Our target is a bacterial mRNA interferase, an enzyme that cuts messenger RNA. The site is a patch of strands and neighbouring loops, offering aromatic side chains and exposed backbone to a 72-residue helical minibinder.

Here is the target: MNRGDVWEIDLGGRAGLRPAVILTRQAVLPHVTNVTVAEITSKGKGYPTEVAIGQHANLRRESFVQLDNVQTVSKARFAKYVGALDSVTMQAVGRKLVLALELEDCV

And here is our starting binder: QDLDDEELFAKLSPEKQEQVAELAAQQQSAGNIYRQEQEKNGGGIIPPEKADMLQSMTSSYQKQIKEILRQS

Here is the predicted structure of the unmutated complex.
Amino acid sequence: MNRGDVWEIDLGGRAGLRPAVILTRQAVLPHVTNVTVAEITSKGKGYPTEVAIGQHANLRRESFVQLDNVQTVSKARFAKYVGALDSVTMQAVGRKLVLALELEDCV
Amino acid sequence: QDLDDEELFAKLSPEKQEQVAELAAQQQSAGNIYRQEQEKNGGGIIPPEKADMLQSMTSSYQKQIKEILRQS
Repeated sequence: MNRGDVWEIDLGGRAGLRPAVILTRQAVLPHVTNVTVAEITSKGKGYPTEVAIGQHANLRRESFVQLDNVQTVSKARFAKYVGALDSVTMQAVGRKLVLALELEDCV
Repeated sequence: QDLDDEELFAKLSPEKQEQVAELAAQQQSAGNIYRQEQEKNGGGIIPPEKADMLQSMTSSYQKQIKEILRQS
């Protein structure tokens, strides 16, 4: 697993597997059992904490990373690899995460 | 329902622990190949046939890891 990878994961709902992007720092990913992810949705809400990604990572439809929807989940819930977000997109994701968590004065 | 993967891993023999570590490294390497293909294609989207192959490989590593952990 790599930071910025997109997986379909079981988030415990009735909707089945849902796409999410890995946010956990790269160096610890081989060593942890739990991974922090942001949910990816097919509908934008217009929030400043969204990143519109189109069909990035070879997603089947127009998609949005929701930085207000961050979860830490077990690797056991990761079912299907989808693809990865590129470095430019992950920089945008990072900026929206700073916004979502009010971290502007910490960086 | 959510098994602690750390507990399951610790119960594995040293040989099976090494097998899981190797599979995790191969999974990480397959993800790195996806990124390399992104860079060649100007970012974002890679050719669908390459995406399908890498999706299948990486998902298969994940399935194999889970299968070994359940043997603990």

All the structures and effects we will discuss come from computation, and none from experiment. Each design makes one or more substitutions in the best binder so far, which we'll call the working design.

## Design 1: Q38F

We begin in the binder's second helix, where Q38 hydrogen bonds to the backbone of target A84. With Q38F in place, the binder is predicted to fall far short of the starting design. No reliable bound arrangement emerges. Phenylalanine cannot make that hydrogen bond, and its ring may fit poorly here.

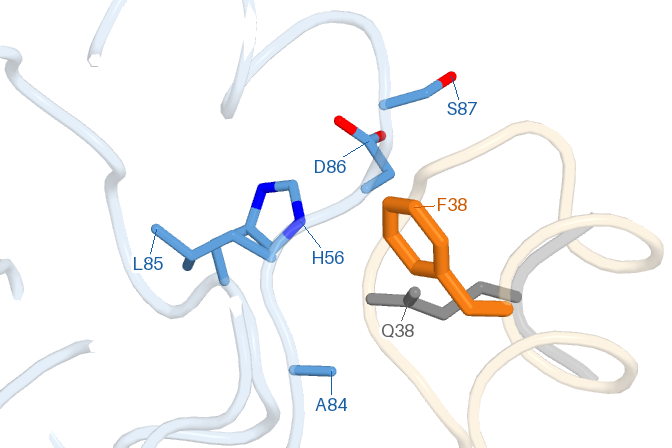
Q38F, overlaid on the earlier pose near target A84, L85 and D86, with the old side chain gray, the new one orange and target residues blue. Only one of the repeated predictions is pictured each time, with dashes for its possible hydrogen bonds; the discussion ignores those that don't recur across predictions.

## Design 2: S59T

In the third helix, binder S59 hydrogen bonds to the backbone of target Y81. S59T is likely beneficial for binding, and we carry it forward. Threonine keeps the bond and also rests against target K80, so its extra methyl group probably adds packing without sacrificing the hydroxyl.

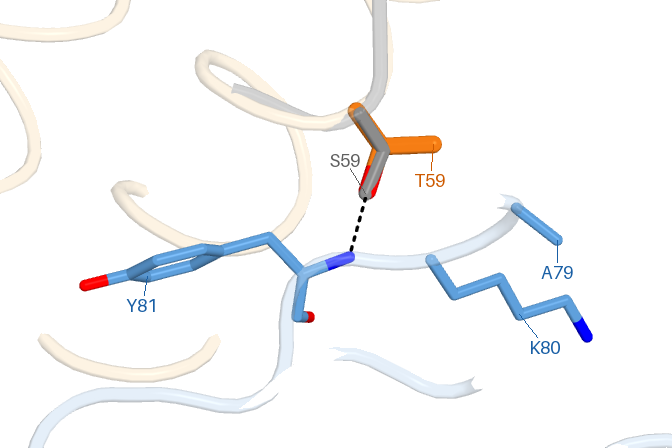
S59T beside target A79, K80 and Y81.

## Design 3: T58Y

Next door, binder T58 lies against target W7 and Y81. Given T58Y, predicted binding drops sharply, so threonine stays. Tyrosine touches the same aromatic pair, while binder D5 loses contact with target T33. Perhaps the ring is too bulky to fit without shifting the binder.

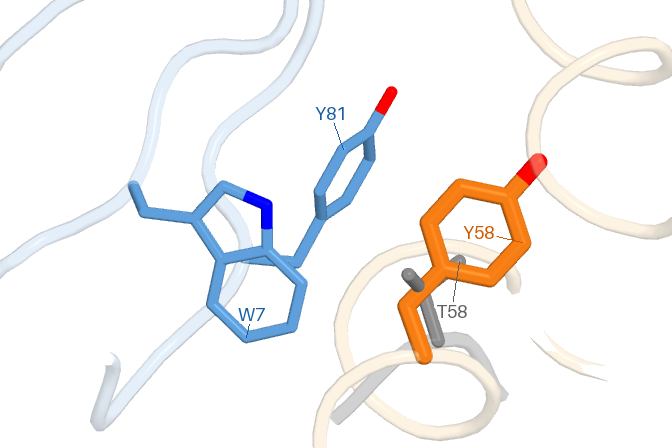
T58Y with target W7 and Y81.

## Design 4: R35L

Binder R35, in the second helix, forms a salt bridge with target D5, bonds to the backbone of target R3 and touches target A84. With R35L in place, the modelled binder badly underperforms the working design. It settles differently, with leucine against target W7 and A79. The arginine's polar links probably help position the binder, and we keep them.

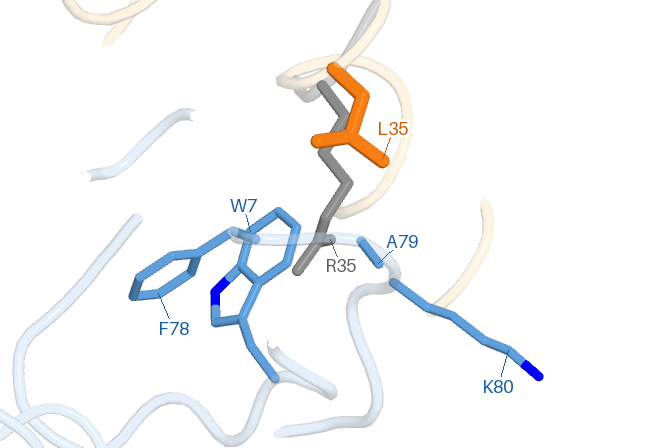
R35L near target W7 and A79, with the old binder overlaid on the new pose.

## Design 5: Q62F

Binder Q62, in the third helix, contacts target W7 and F78 and hydrogen bonds to the target backbone at K75 and F78. Q62F is predicted to be highly beneficial for binding, and it joins the working design.

The ring nestles among target M1, W7, K75 and F78, where burying nonpolar surface probably outweighs the lost bonds. Elsewhere, binder Q27 and Q28 give up contacts, while binder L3, D4 and D5 gain them with target T33, V32 and H31, respectively. That rearrangement may contribute too.

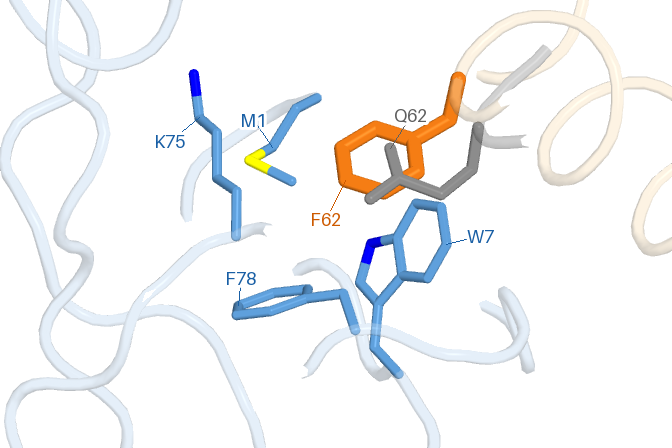
Q62F among target M1, W7, K75 and F78.

## Design 6: Y34F

In the second helix, binder Y34 hydrogen bonds to target N58 and the A57 backbone, and lies against target A57, G83 and A84. Given Y34F, computed binding drops, and we keep tyrosine. Phenylalanine touches target Y81 and G83 but makes neither bond, and binder G44 loses its link to target A57. The hydroxyl seems to help secure this target loop.

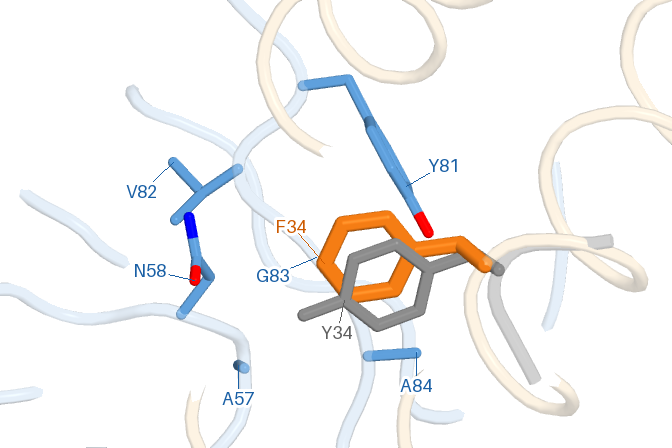
Y34F with target A57, N58 and Y81 through A84.

## Design 7: E6D

Binder E6, in the first helix, touches target H31 and hydrogen bonds with it, including backbone to backbone. With E6D in place, the binder is expected to roughly match the working design, which stays as it is. Aspartate preserves those contacts, although binder D4 slips off target V32. Apparently either acid can reach.

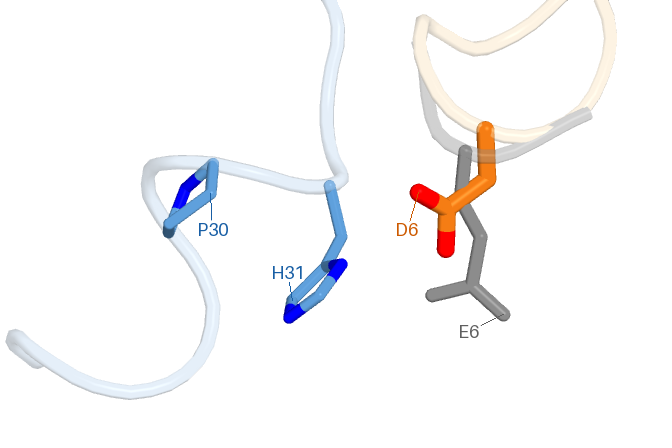
E6D beside target P30 and H31.

## Design 8: D5V, Q38R and Q55R

The binder's own D5, in the first helix, hydrogen bonds with target H31 and T33, touches target V32 and forms a salt bridge with target K75. Binder Q38 bonds to target A84, while binder Q55, in the third helix, lies against target Y81 and V82 and bonds to the latter's backbone.

Together, D5V, Q38R and Q55R are likely very detrimental to binding, and we keep none. The binder finds no dependable placement. Disrupted polar contacts are a plausible cause, but we cannot single out one substitution.

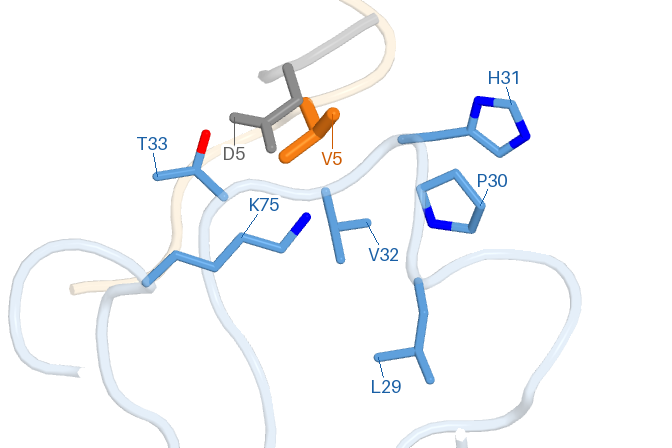
D5V, overlaid on the earlier pose near target H31, V32, T33 and K75.

## Design 9: D5V, Y34F and I45Y

Here the substitutions fall on binder D5, the partner of target K75, on binder Y34, bonded to target A57 and N58, and on binder I45, a loop residue touching target Q55. Given all three, predicted binding drops steeply, and the working design stands.

Valine contacts only target T33, phenylalanine packs without hydrogen bonding, and the new tyrosine meets target N58. Binder E6 also loses its bonds to target H31. The polar losses may add up, though each substitution's share is unclear.

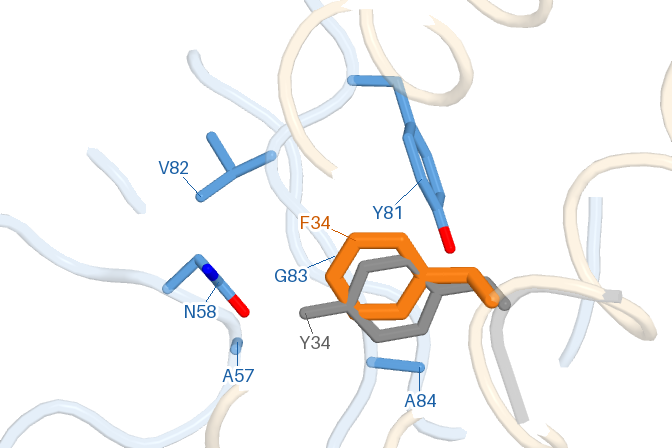
Y34F in this combination, with target A57, N58, Y81 and G83.

## Design 10: D5V

Now we take D5V alone, replacing the aspartate that holds target H31 through T33 and K75. With it in place, the binder is predicted to underperform the working design, so aspartate stays. Valine retains only a bond from its backbone to target T33, and binder D4 and E6 lose contacts as well. The aspartate appears to anchor this whole stretch.

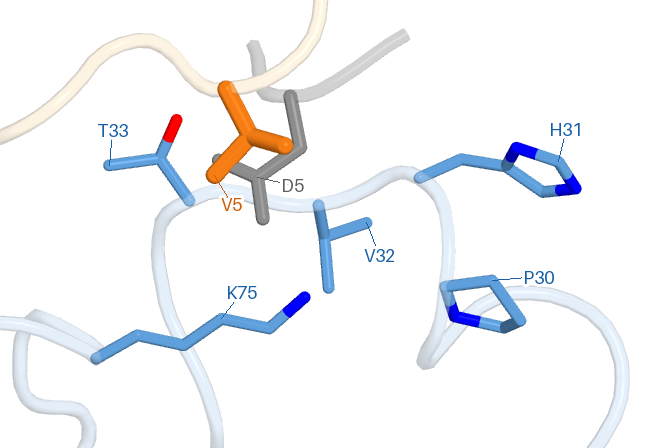
D5V with target P30 through T33 and K75.

## Design 11: G44L, I46N and K63W

In the binder's loop, G44 and I46 use their backbones to bond with target A57 and N58, respectively. Binder K63, in the third helix, only grazes target A79. The combination of G44L, I46N and K63W is likely very harmful to binding, and we leave it behind.

Leucine meets target Q55, N58 and R60, asparagine just brushes target R60, and tryptophan bonds to the backbone of target A79. Both original loop bonds are gone. Losing glycine's flexibility may reshape the loop, but this design doesn't isolate that effect.

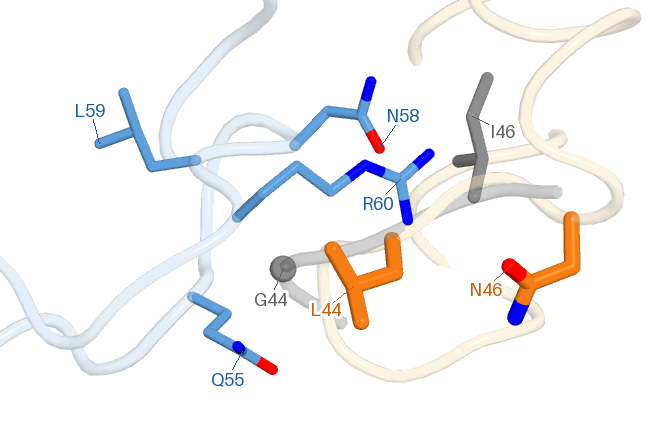
G44L and I46N near target Q55, N58 and R60, with the old binder overlaid on the new pose.

## Design 12: K63L

What about K63L, at that same glancing contact with target A79? Modelled binding stays about level, and we retain lysine. Leucine makes no lasting contact with the target, which suggests that this side chain contributes little.

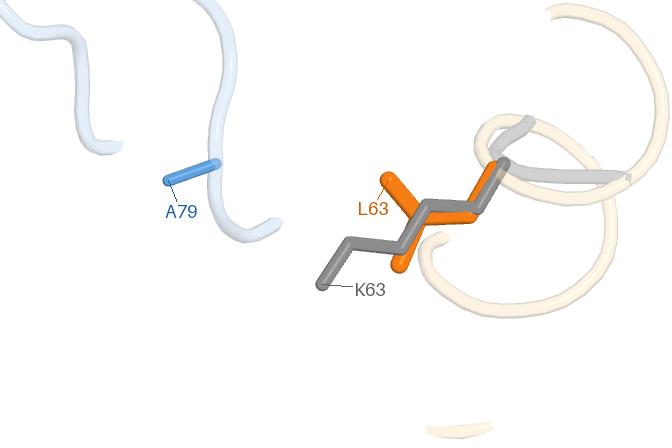
K63L near target A79.

## Design 13: G31S, I45Y and T58I

Binder G31, in the second helix, has no consistent partner, binder I45 touches target Q55, and binder T58 now touches just target Y81. With G31S, I45Y and T58I in place, the binder is predicted to outperform the working design, and all three go forward.

Serine skims target N2, tyrosine rests on target N58, and isoleucine spans target W7 and Y81. Better packing is a reasonable explanation, but the credit belongs to the set.

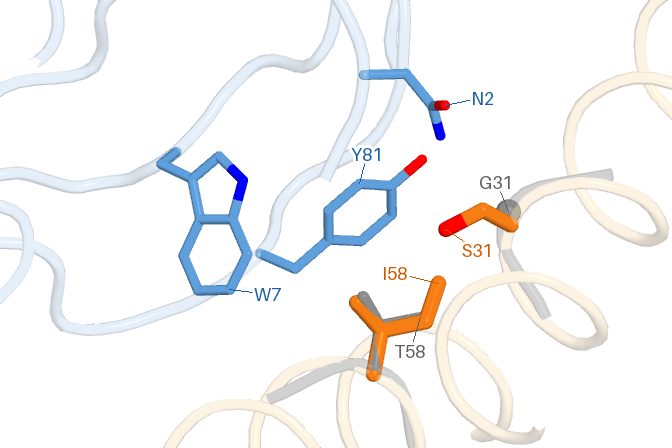
T58I and G31S with target N2, W7 and Y81.

## Design 14: I58L

The binder's new I58 sits against target W7 and Y81. Relative to the working design, I58L is likely neutral for binding, so isoleucine remains. Leucine touches only target Y81, while binder Q27 and S31 gain hydrogen bonds to target M1 and N2. The gains and losses may cancel.

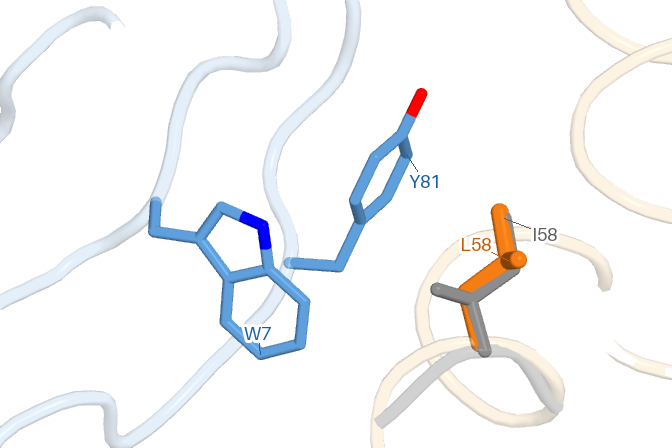
I58L beside target W7 and Y81.

## Design 15: D5V

In the updated working design, binder D5 still holds target H31 through T33 and K75. Given D5V here, computed binding drops sharply, and we keep aspartate. Valine lies against target T33 and A76 with no salt bridge or hydrogen bonds, and binder E6 again loses its bonds to target H31. Nonpolar contact seems a poor replacement for that network.

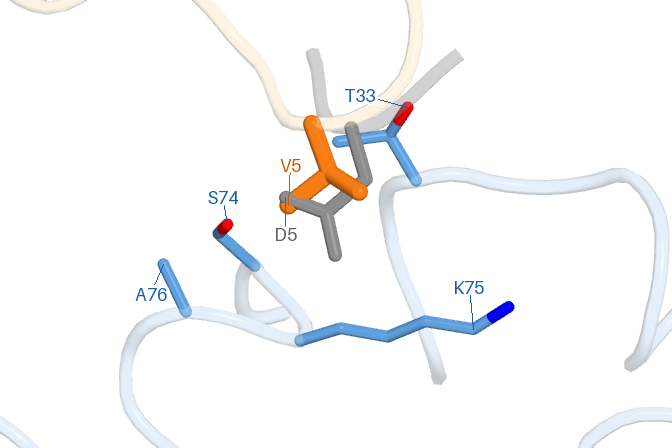
D5V near target T33, K75 and A76, with the old binder overlaid on the new pose.

## Design 16: D4S, Y34F and Q38R

Binder D4, just before the first helix, touches target V32. Binder Y34 bonds to target N58, and binder Q38 bonds to target A84 and touches target D86. With D4S, Y34F and Q38R in place, the binder is predicted to fall far below the working design, and none is kept.

Serine only brushes target H31 and T33, and phenylalanine loses the hydrogen bond, though arginine retains the one to target A84. Binder D5, R35 and G44 also lose bonds, so the cost may be spread across the interface.

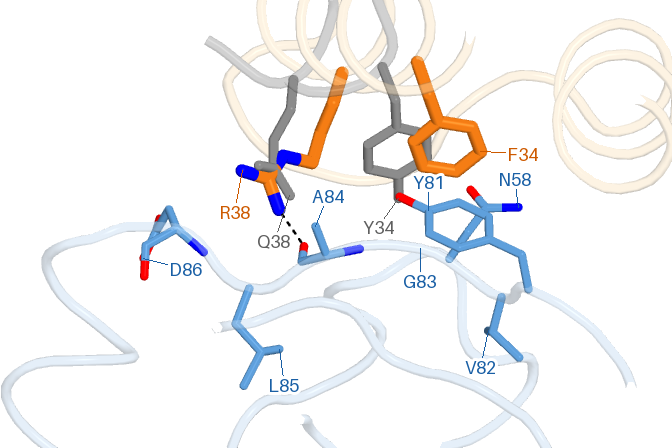
Y34F and Q38R with target N58 and Y81 through D86.

## What this target wants

Our best binder is design 13, which carries G31S, I45Y, T58I, S59T and Q62F. It is predicted to bind far better than the start, and its interface is modelled with confidence.

Here is its sequence: QDLDDEELFAKLSPEKQEQVAELAAQQQSASNIYRQEQEKNGGGYIPPEKADMLQSMITSYFKQIKEILRQS

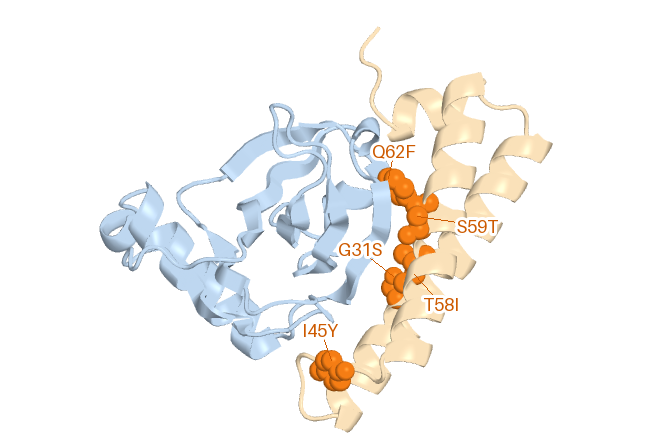
The final complex, with the target pale blue, the binder pale orange and the substituted side chains as orange spheres.

So what do the predictions favor? Around target W7, F78 and Y81, they favor well-fitted nonpolar side chains: phenylalanine at binder position 62, and isoleucine or leucine at 58, where tyrosine is best avoided. Alongside, binder T59 and Q55 hydrogen bond to the target's backbone, with threonine preferred over serine at 59.

Around that core, they favor keeping the polar anchors. Binder D5 pairs with target K75, binder R35 with target D5, binder Y34 with target N58, and binder Q38 with the backbone of target A84. The nonpolar replacement tried at each of these positions lowers predicted binding, even on its own.

More tentatively, they favor preserving the backbone bonds of the binder's loop at G44 and I46. There is more freedom at binder position 6, which accepts either acid, and at 63, where leucine does about as well as lysine.